# Reshaping a nanobody against an archaeal UPF0033 protein

Our target was a UPF0033 domain-containing protein from Archaea. The site in question spanned a loop and two helical stretches, mixing hydrophobic and charged side chains.

The target sequence: MRADIVVDARYKSCPGPLIMLFETVKGATSRAFIELLATDPDAVSDVKEWVEAVGHEFLRVDVESDVYAIYVKIR

The starting nanobody: QLQLVESGGGLVQAGGSMRLSCAASGFSRFNFVGWHRQAPGKQRELVAKIFKTYTEYDDSVKGRFTISRDNTKNTVYLQMNSLKVEDTAVYYCAATNPPDPDEFDYWGQGTQVTVSS

Structure prediction before any mutation:
């Protein structure tokens, strides 16, 4: 997938990846497609739950070499 | 209904310990919850905050205070050890409004902590 914004949160422990995503979403335009890179597995569930709670779209997660590529779309 | 209710304050001698409790109802797990304090004539300052297992402390209380959370009771605690006279203040429980991790929008009424020498 090609994303409009890539957020590199690799090697950050929770809540770091979620905070970085929050800051990105705060400045993003409607319909932005975001790729969040994380290595903390707790980030996947935190991002999914937060994104859905605030009304954005969780698309999927790809995993390669212990890196989670988390895809989110801003509504 | 969003509510923050503090308890546990009072009078304590220097070197003593005290535990404050904050019952936080109606909030999600994505709120940061924190303790702030305001000493007479001073501005309100963050003492500690917690999000899941993440904790953050003001330098003046590191090693003496511990913030913790009991999710089964929706309660956040501040354990204060080795108390000093300068810890005397009104202590406020506060919570952020998701998705903001830093701006505390919800406040309790406060509880007085007085440390005598």
């Amino acid at each position: 997938m090609r994303a409009d914004i890539v957020v590199d949160a690799r090697y950050k422990s929770c809540p770091g990846p979620l905070i970085m995503l929050f800051e990105t979403v705060k400045g993003a335009t409607s319909r932005a497609f975001i790729e969040l890179l994380a290595t903390d597995p707790d980030a996947v569930s935190d991002v999914k739950e937060w994104v859905e709670a605030v009304g954005h779209e969780f698309l999927r997660v790809d995993v390669e070499s212990d890196v989670y590529a988390i895809y989110v779309k801003i509504r | 209904q969003l509510q923050l209710v503090e308890s546990g304050g009072g009078l304590v001698q220097a070197g003593g310990s005290m535990r404050l409790s904050c019952a936080a109802s109606g909030f999600s797990r994505f709120n940061f919850v924190g303790w702030h304090r305001q000493a007479p004539g001073k501005q309100r300052e963050l003492v500690a905050k917690i999000f899941k297992t993440y904790t953050e402390y003001d330098d003046s209380v590191k090693g003496r205070f511990t913030i913790s959370r009991d999710n089964t009771k929706n309660t956040v605690y501040l354990q204060m050890n080795s108390l000093k006279v300068e810890d005397t203040a009104v202590y406020y429980c506060a919570a952020t409004n998701p998705p903001d991790p830093d701006e505390f929008d919800y406040w309790g009424q406060g509880t007085q902590v007085t440390v005598s020498s």

Nothing was measured in a lab; both the structures and the effects were computed. Numbering runs sequentially along each chain. Every swap was made in the nanobody, on the best design so far, which I'll call the current lead.

## Round 1: Trp30 and Arg54

We began with tryptophan in place of Phe30 in CDR1 and arginine in place of Tyr54 in CDR2. The starting design had no reliable placement on the target. The predicted effect on affinity was detrimental. The variant was equally hard to place, so no contacts explained it.

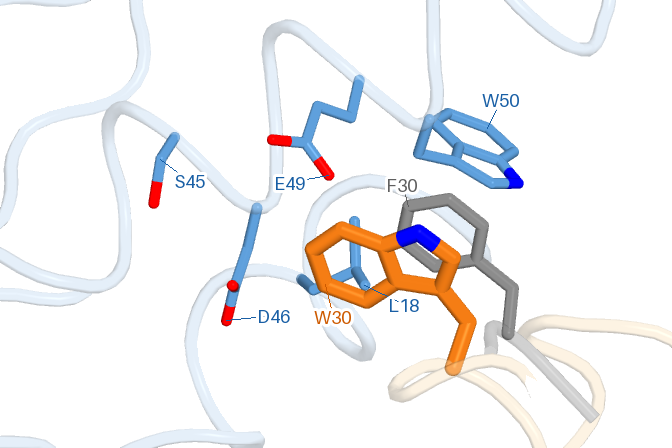
Tryptophan (orange) in place of Phe30 (gray), with target residues including Leu18, Glu49 and Trp50 (blue). The close-ups each come from a single predicted structure, whose polar contacts are dashed; the text follows the consensus of the predictions, so the two can differ.

## Round 2: Phe101 and Tyr102

In CDR3 came phenylalanine in place of Pro101 and tyrosine in place of Asp102, neither original having assignable contacts. Predicted binding was preserved. The docking remained uncertain, and the swaps were dropped.

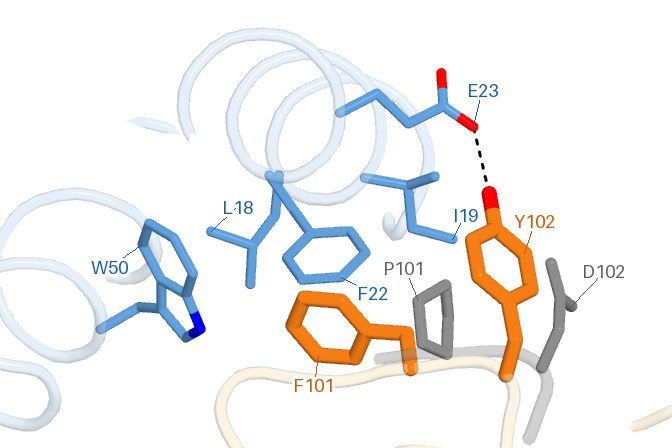
Phenylalanine and tyrosine in place of Pro101 and Asp102, with target Phe22, Glu23 and Trp50.

## Round 3: Tyr32 and Phe54

Next came tyrosine in place of Phe32 in CDR1 and phenylalanine in place of Tyr54, again without known partners. On this pair, a brief note: predicted binding went down. No trustworthy geometry told us why.

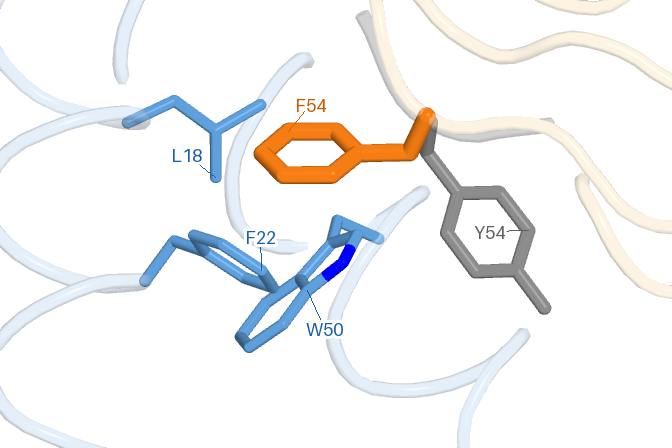
Phenylalanine in place of Tyr54, the old binder overlaid on the new pose, with target Leu18, Phe22 and Trp50.

## Round 4: Ala99 and Ala105

CDR3 received alanine in place of both Pro99 and Asp105, whose contacts were unknown. These swaps rendered the nanobody a more potent binder in the prediction, and it became the current lead.

A credible pose emerged, with Ala99 against the target's Val54 and Ala105 making no lasting contact. Removing a rigid proline or a negative charge may have helped the loop settle.

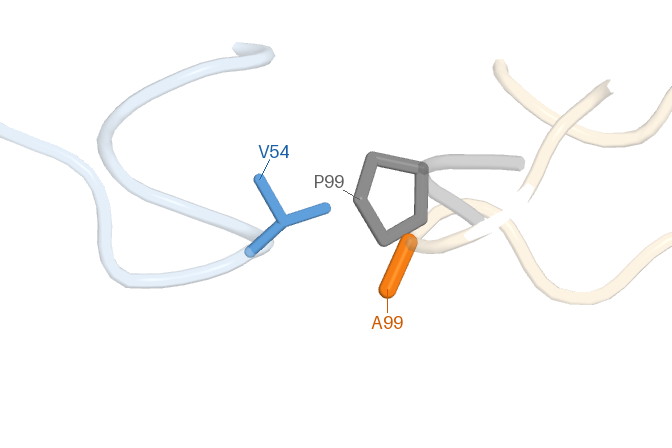
Alanine in place of Pro99, the old binder overlaid on the new pose, with target Val54.

## Round 5: Val52 and Ile99

This round put valine in place of Lys52 in CDR2 and isoleucine in place of Ala99. The originals touched the target's Pro15 and Val54, respectively. The computed effect on affinity was detrimental. Both contacts survived, leaving the loss unexplained, though β-branched side chains may have fitted awkwardly.

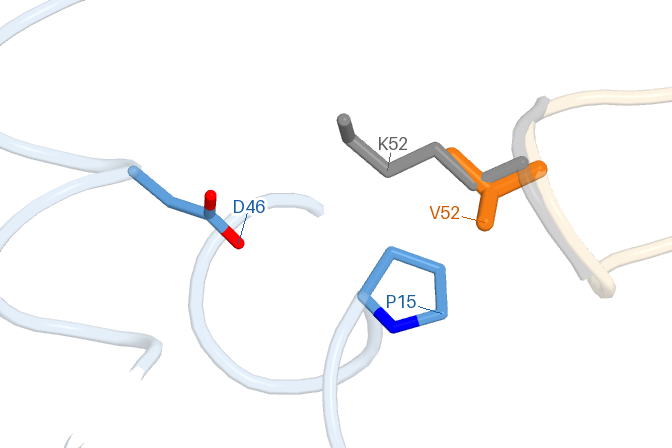
Valine in place of Lys52, with target Pro15 and Asp46.

## Round 6: Phe101 and Tyr102

Phenylalanine in place of Pro101 and tyrosine in place of Asp102 returned. Pro101 now rested on the target's Phe22, and Asp102 formed a salt bridge with its Lys26. Predicted binding was improved, and both swaps joined the current lead.

Phe101 nestled among the target's Leu18, Ile19, Phe22 and Trp50, while Tyr102 met Phe22 and hydrogen-bonded to Glu23. The pose shifted: the binder's Phe32 and Phe51 left target Phe22, and Lys52 paired with target Asp46. Covering hydrophobic surface with rings probably helped. The same pair had been neutral earlier, suggesting it depended on one or both alanines.

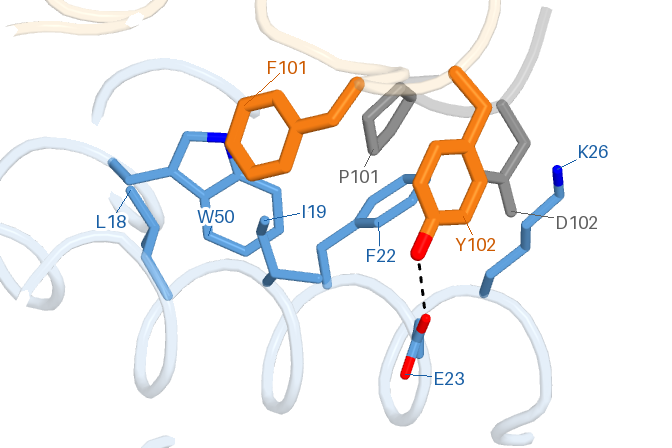
Phenylalanine and tyrosine in place of Pro101 and Asp102, with target Leu18, Ile19, Phe22, Glu23, Lys26 and Trp50.

## Round 7: Arg54 and Arg102

Arginine went in place of both Tyr54, which touched target Pro15, and Tyr102, which engaged target Phe22 and Glu23. Note that predicted binding went down sharply.

Arg54 hydrogen-bonded to the target's Ser13 and Cys14 backbone. Arg102 kept target Phe22 but lost Glu23 and approached the positive Lys26. Repulsion, or losing either ring, may have outweighed the new bonds.

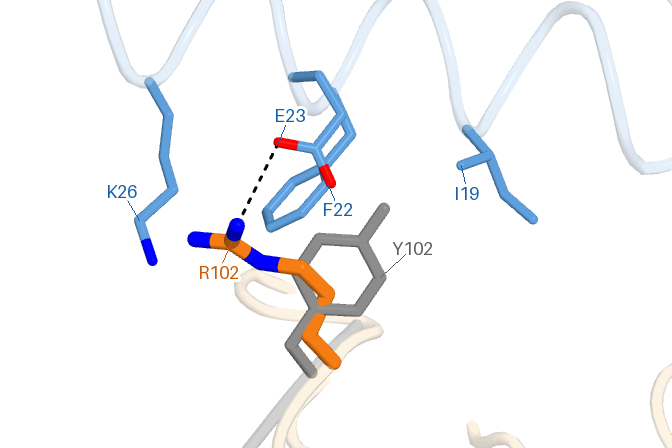
Arginine in place of Tyr102, with target Phe22, Glu23 and Lys26.

## Round 8: Leu51 and Asp102

Then came leucine in place of Phe51, a CDR2 residue lying on target Cys14 and Pro15, and aspartate in place of Tyr102, the partner of target Phe22 and Glu23. These left the nanobody neither more nor less potent in predicted binding, and weren't kept.

Leu51 reached target Ile19, and Thr53 bonded to the target's Cys14 backbone. Asp102 paired with target Lys26 but sat near the negative Glu23, while Lys52 lost its salt bridge. Gains and losses plausibly cancelled.

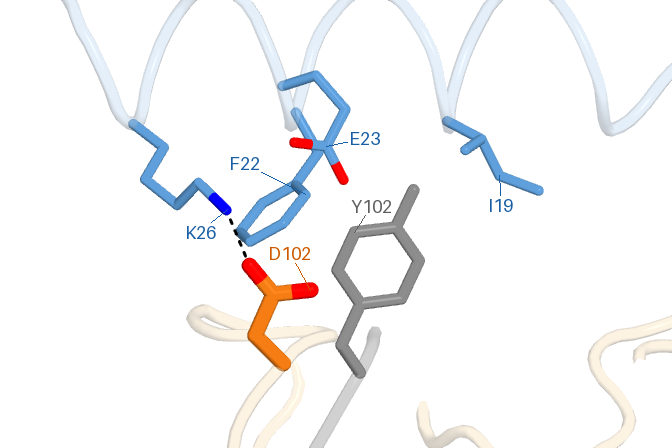
Aspartate in place of Tyr102, with target Phe22, Glu23 and Lys26.

## Round 9: Tyr30 and Phe54

Here we had tyrosine in place of Phe30, which lay against target Leu18, Glu49 and Trp50, and phenylalanine in place of Tyr54, on target Pro15. The expected effect on affinity was detrimental.

Those contacts persisted, and Tyr30 even reached target Asp46 and hydrogen-bonded to Glu49. The contacts didn't account for the decline.

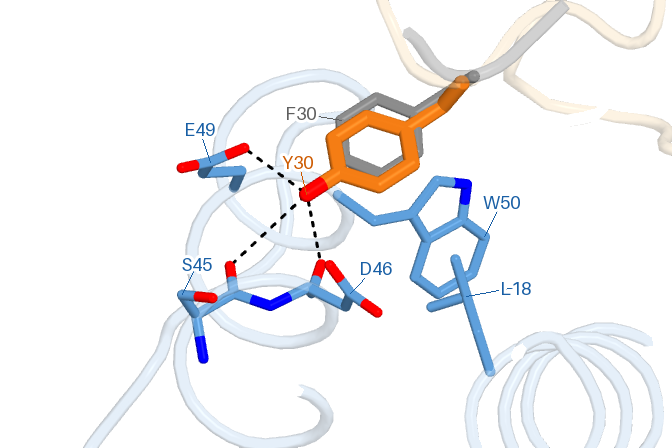
Tyrosine in place of Phe30, with target Leu18, Asp46, Glu49 and Trp50.

## Round 10: Tyr98 and Trp99

CDR3 took tyrosine in place of Pro98, whose backbone hydrogen-bonded to target Trp50, and tryptophan in place of Ala99, on target Val54. Modelled binding was severely impaired.

Tyr98 kept the bond and added target Ala53 and Val54, but Trp99 only grazed Phe22 and Val54. Perhaps the loop couldn't accommodate such bulk, or missed proline's stiffness.

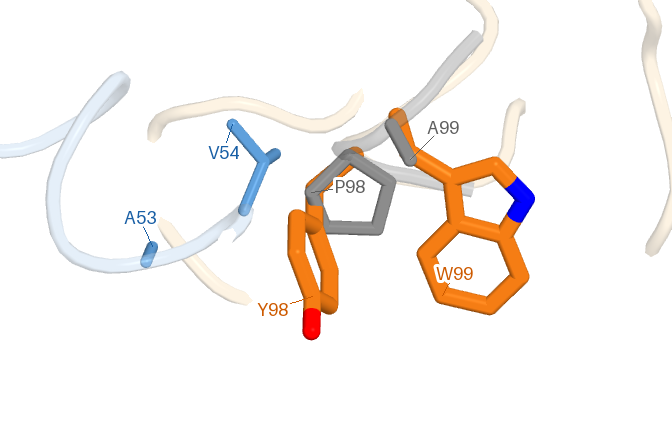
Tyrosine and tryptophan in place of Pro98 and Ala99, with target Ala53 and Val54.

## Round 11: Tyr32 and Tyr99

Tyrosine went in place of both Phe32, which contacted target Pro15 and Ile19, and Ala99, beside target Val54. The note here: predicted binding fell steeply.

Tyr99 retained its contact, but Tyr32 merely brushed its partners, and the binder's Asp100 left target Phe22. Either enlargement could have disturbed the fit.

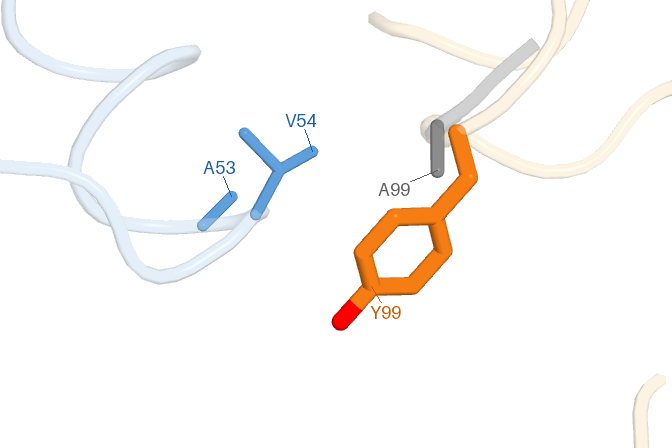
Tyrosine in place of Ala99, with target Ala53 and Val54.

## Round 12: Ser51 and Val99

Next were serine in place of Phe51, on target Cys14 and Pro15, and valine in place of Ala99, on target Val54. The pair rendered the binder far less potent, by prediction.

No dependable pose remained. Serine may have offered too little hydrophobic surface, or valine too much bulk.

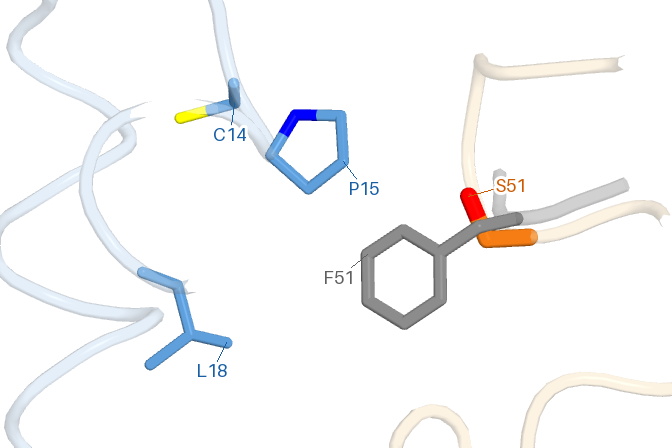
Serine in place of Phe51, with target Cys14, Pro15 and Leu18.

## Round 13: Pro54 and Ala100

Proline went in place of Tyr54, on target Pro15, and alanine in place of Asp100, which touched target Phe22 and paired with Lys26. The predicted effect on affinity was strongly detrimental.

The docking became uncertain. Proline might have distorted CDR2, or CDR3 might have missed its salt bridge.

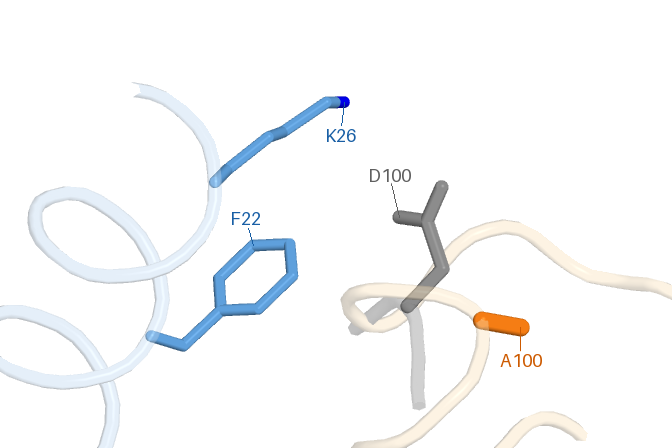
Alanine in place of Asp100, the variant overlaid on the earlier pose, with target Phe22 and Lys26.

## Round 14: Ile33 and Leu51

This round brought isoleucine in place of Val33, a CDR1 residue without consistent target contact, and leucine in place of Phe51, on target Cys14 and Pro15. Computed binding was improved, making this the current lead.

Ile33 still had no regular partner, and Leu51 only skimmed target Pro15 and Ile19. But Lys52 moved from target Cys14 to Pro15, Thr53 hydrogen-bonded to the Cys14 backbone, and Tyr54 gained target Ile19. The benefit was probably indirect, through a reseated CDR2.

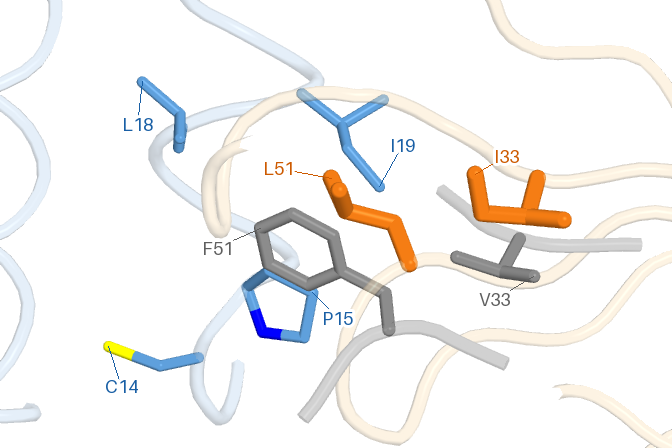
Leucine and isoleucine in place of Phe51 and Val33, with target Cys14, Pro15, Leu18 and Ile19.

## Round 15: Ser29 and Asp102

Serine went in place of Arg29, CDR1's salt-bridge partner for target Asp46 and Glu49, and aspartate in place of Tyr102, which engaged target Phe22, Glu23 and Lys26. Note that expected binding went down.

Ser29 lost both bridges. Asp102 paired with target Lys26 near the like-charged Glu23, while Asp100 lost its own bridge. That was probably a poor electrostatic trade.

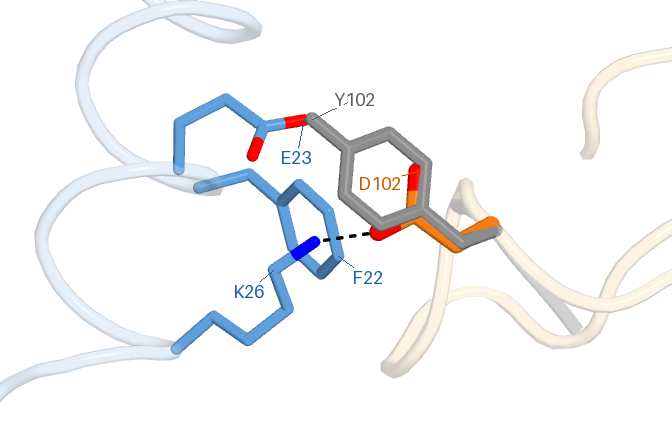
Aspartate in place of Tyr102, with target Phe22, Glu23 and Lys26.

## Round 16: Tyr29 and Arg102

From those same contacts, we had tyrosine in place of Arg29 and arginine in place of Tyr102. These rendered the binder far less potent in predicted binding.

Tyr29 found no stable partner, and Phe101 lost target Ile19. Arg102 touched target Phe22 and paired with Glu23, apparently too little compensation.

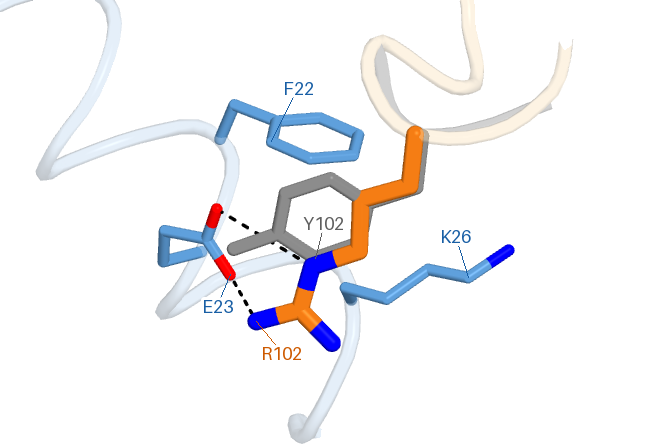
Arginine in place of Tyr102, with target Phe22, Glu23 and Lys26.

## What this target wanted

The best design came from round 14, carrying Ile33, Leu51, Ala99, Phe101, Tyr102 and Ala105. It was predicted to bind far better than the start, with moderate confidence in its interface.

Its sequence: QLQLVESGGGLVQAGGSMRLSCAASGFSRFNFIGWHRQAPGKQRELVAKILKTYTEYDDSVKGRFTISRDNTKNTVYLQMNSLKVEDTAVYYCAATNPADFYEFAYWGQGTQVTVSS

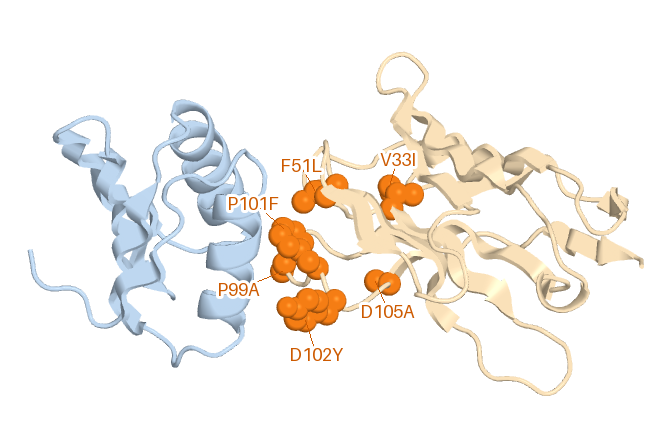
The final complex, target pale blue and binder pale orange, with changed side chains as orange spheres.

Because swaps came in pairs, single-position lessons remain inferences. In CDR3, the predictions favored aromatic residues: Phe101 on the target's Leu18, Ile19, Phe22 and Trp50, and Tyr102 on its Phe22, with a hydrogen bond to Glu23. Alongside them, Pro98 offered its backbone to target Trp50, little Ala99 fitted against Val54, and acidic Asp100 met Lys26.

In CDR1, they favored a positive Arg29 facing target Asp46 and Glu49, and a nonpolar ring at position 30 against target Leu18 and Trp50. In CDR2, Lys52, Thr53 and Tyr54 held the target's Cys14 and Pro15 loop, apparently supported by hydrophobic residues at positions 33 and 51.

The predictions went against designs that enlarged Ala99, put arginine at 102 or serine at 51, replaced Tyr54, or removed the charge of Arg29 or Asp100. Extra hydrogen bonds alone were no assurance of better predicted binding.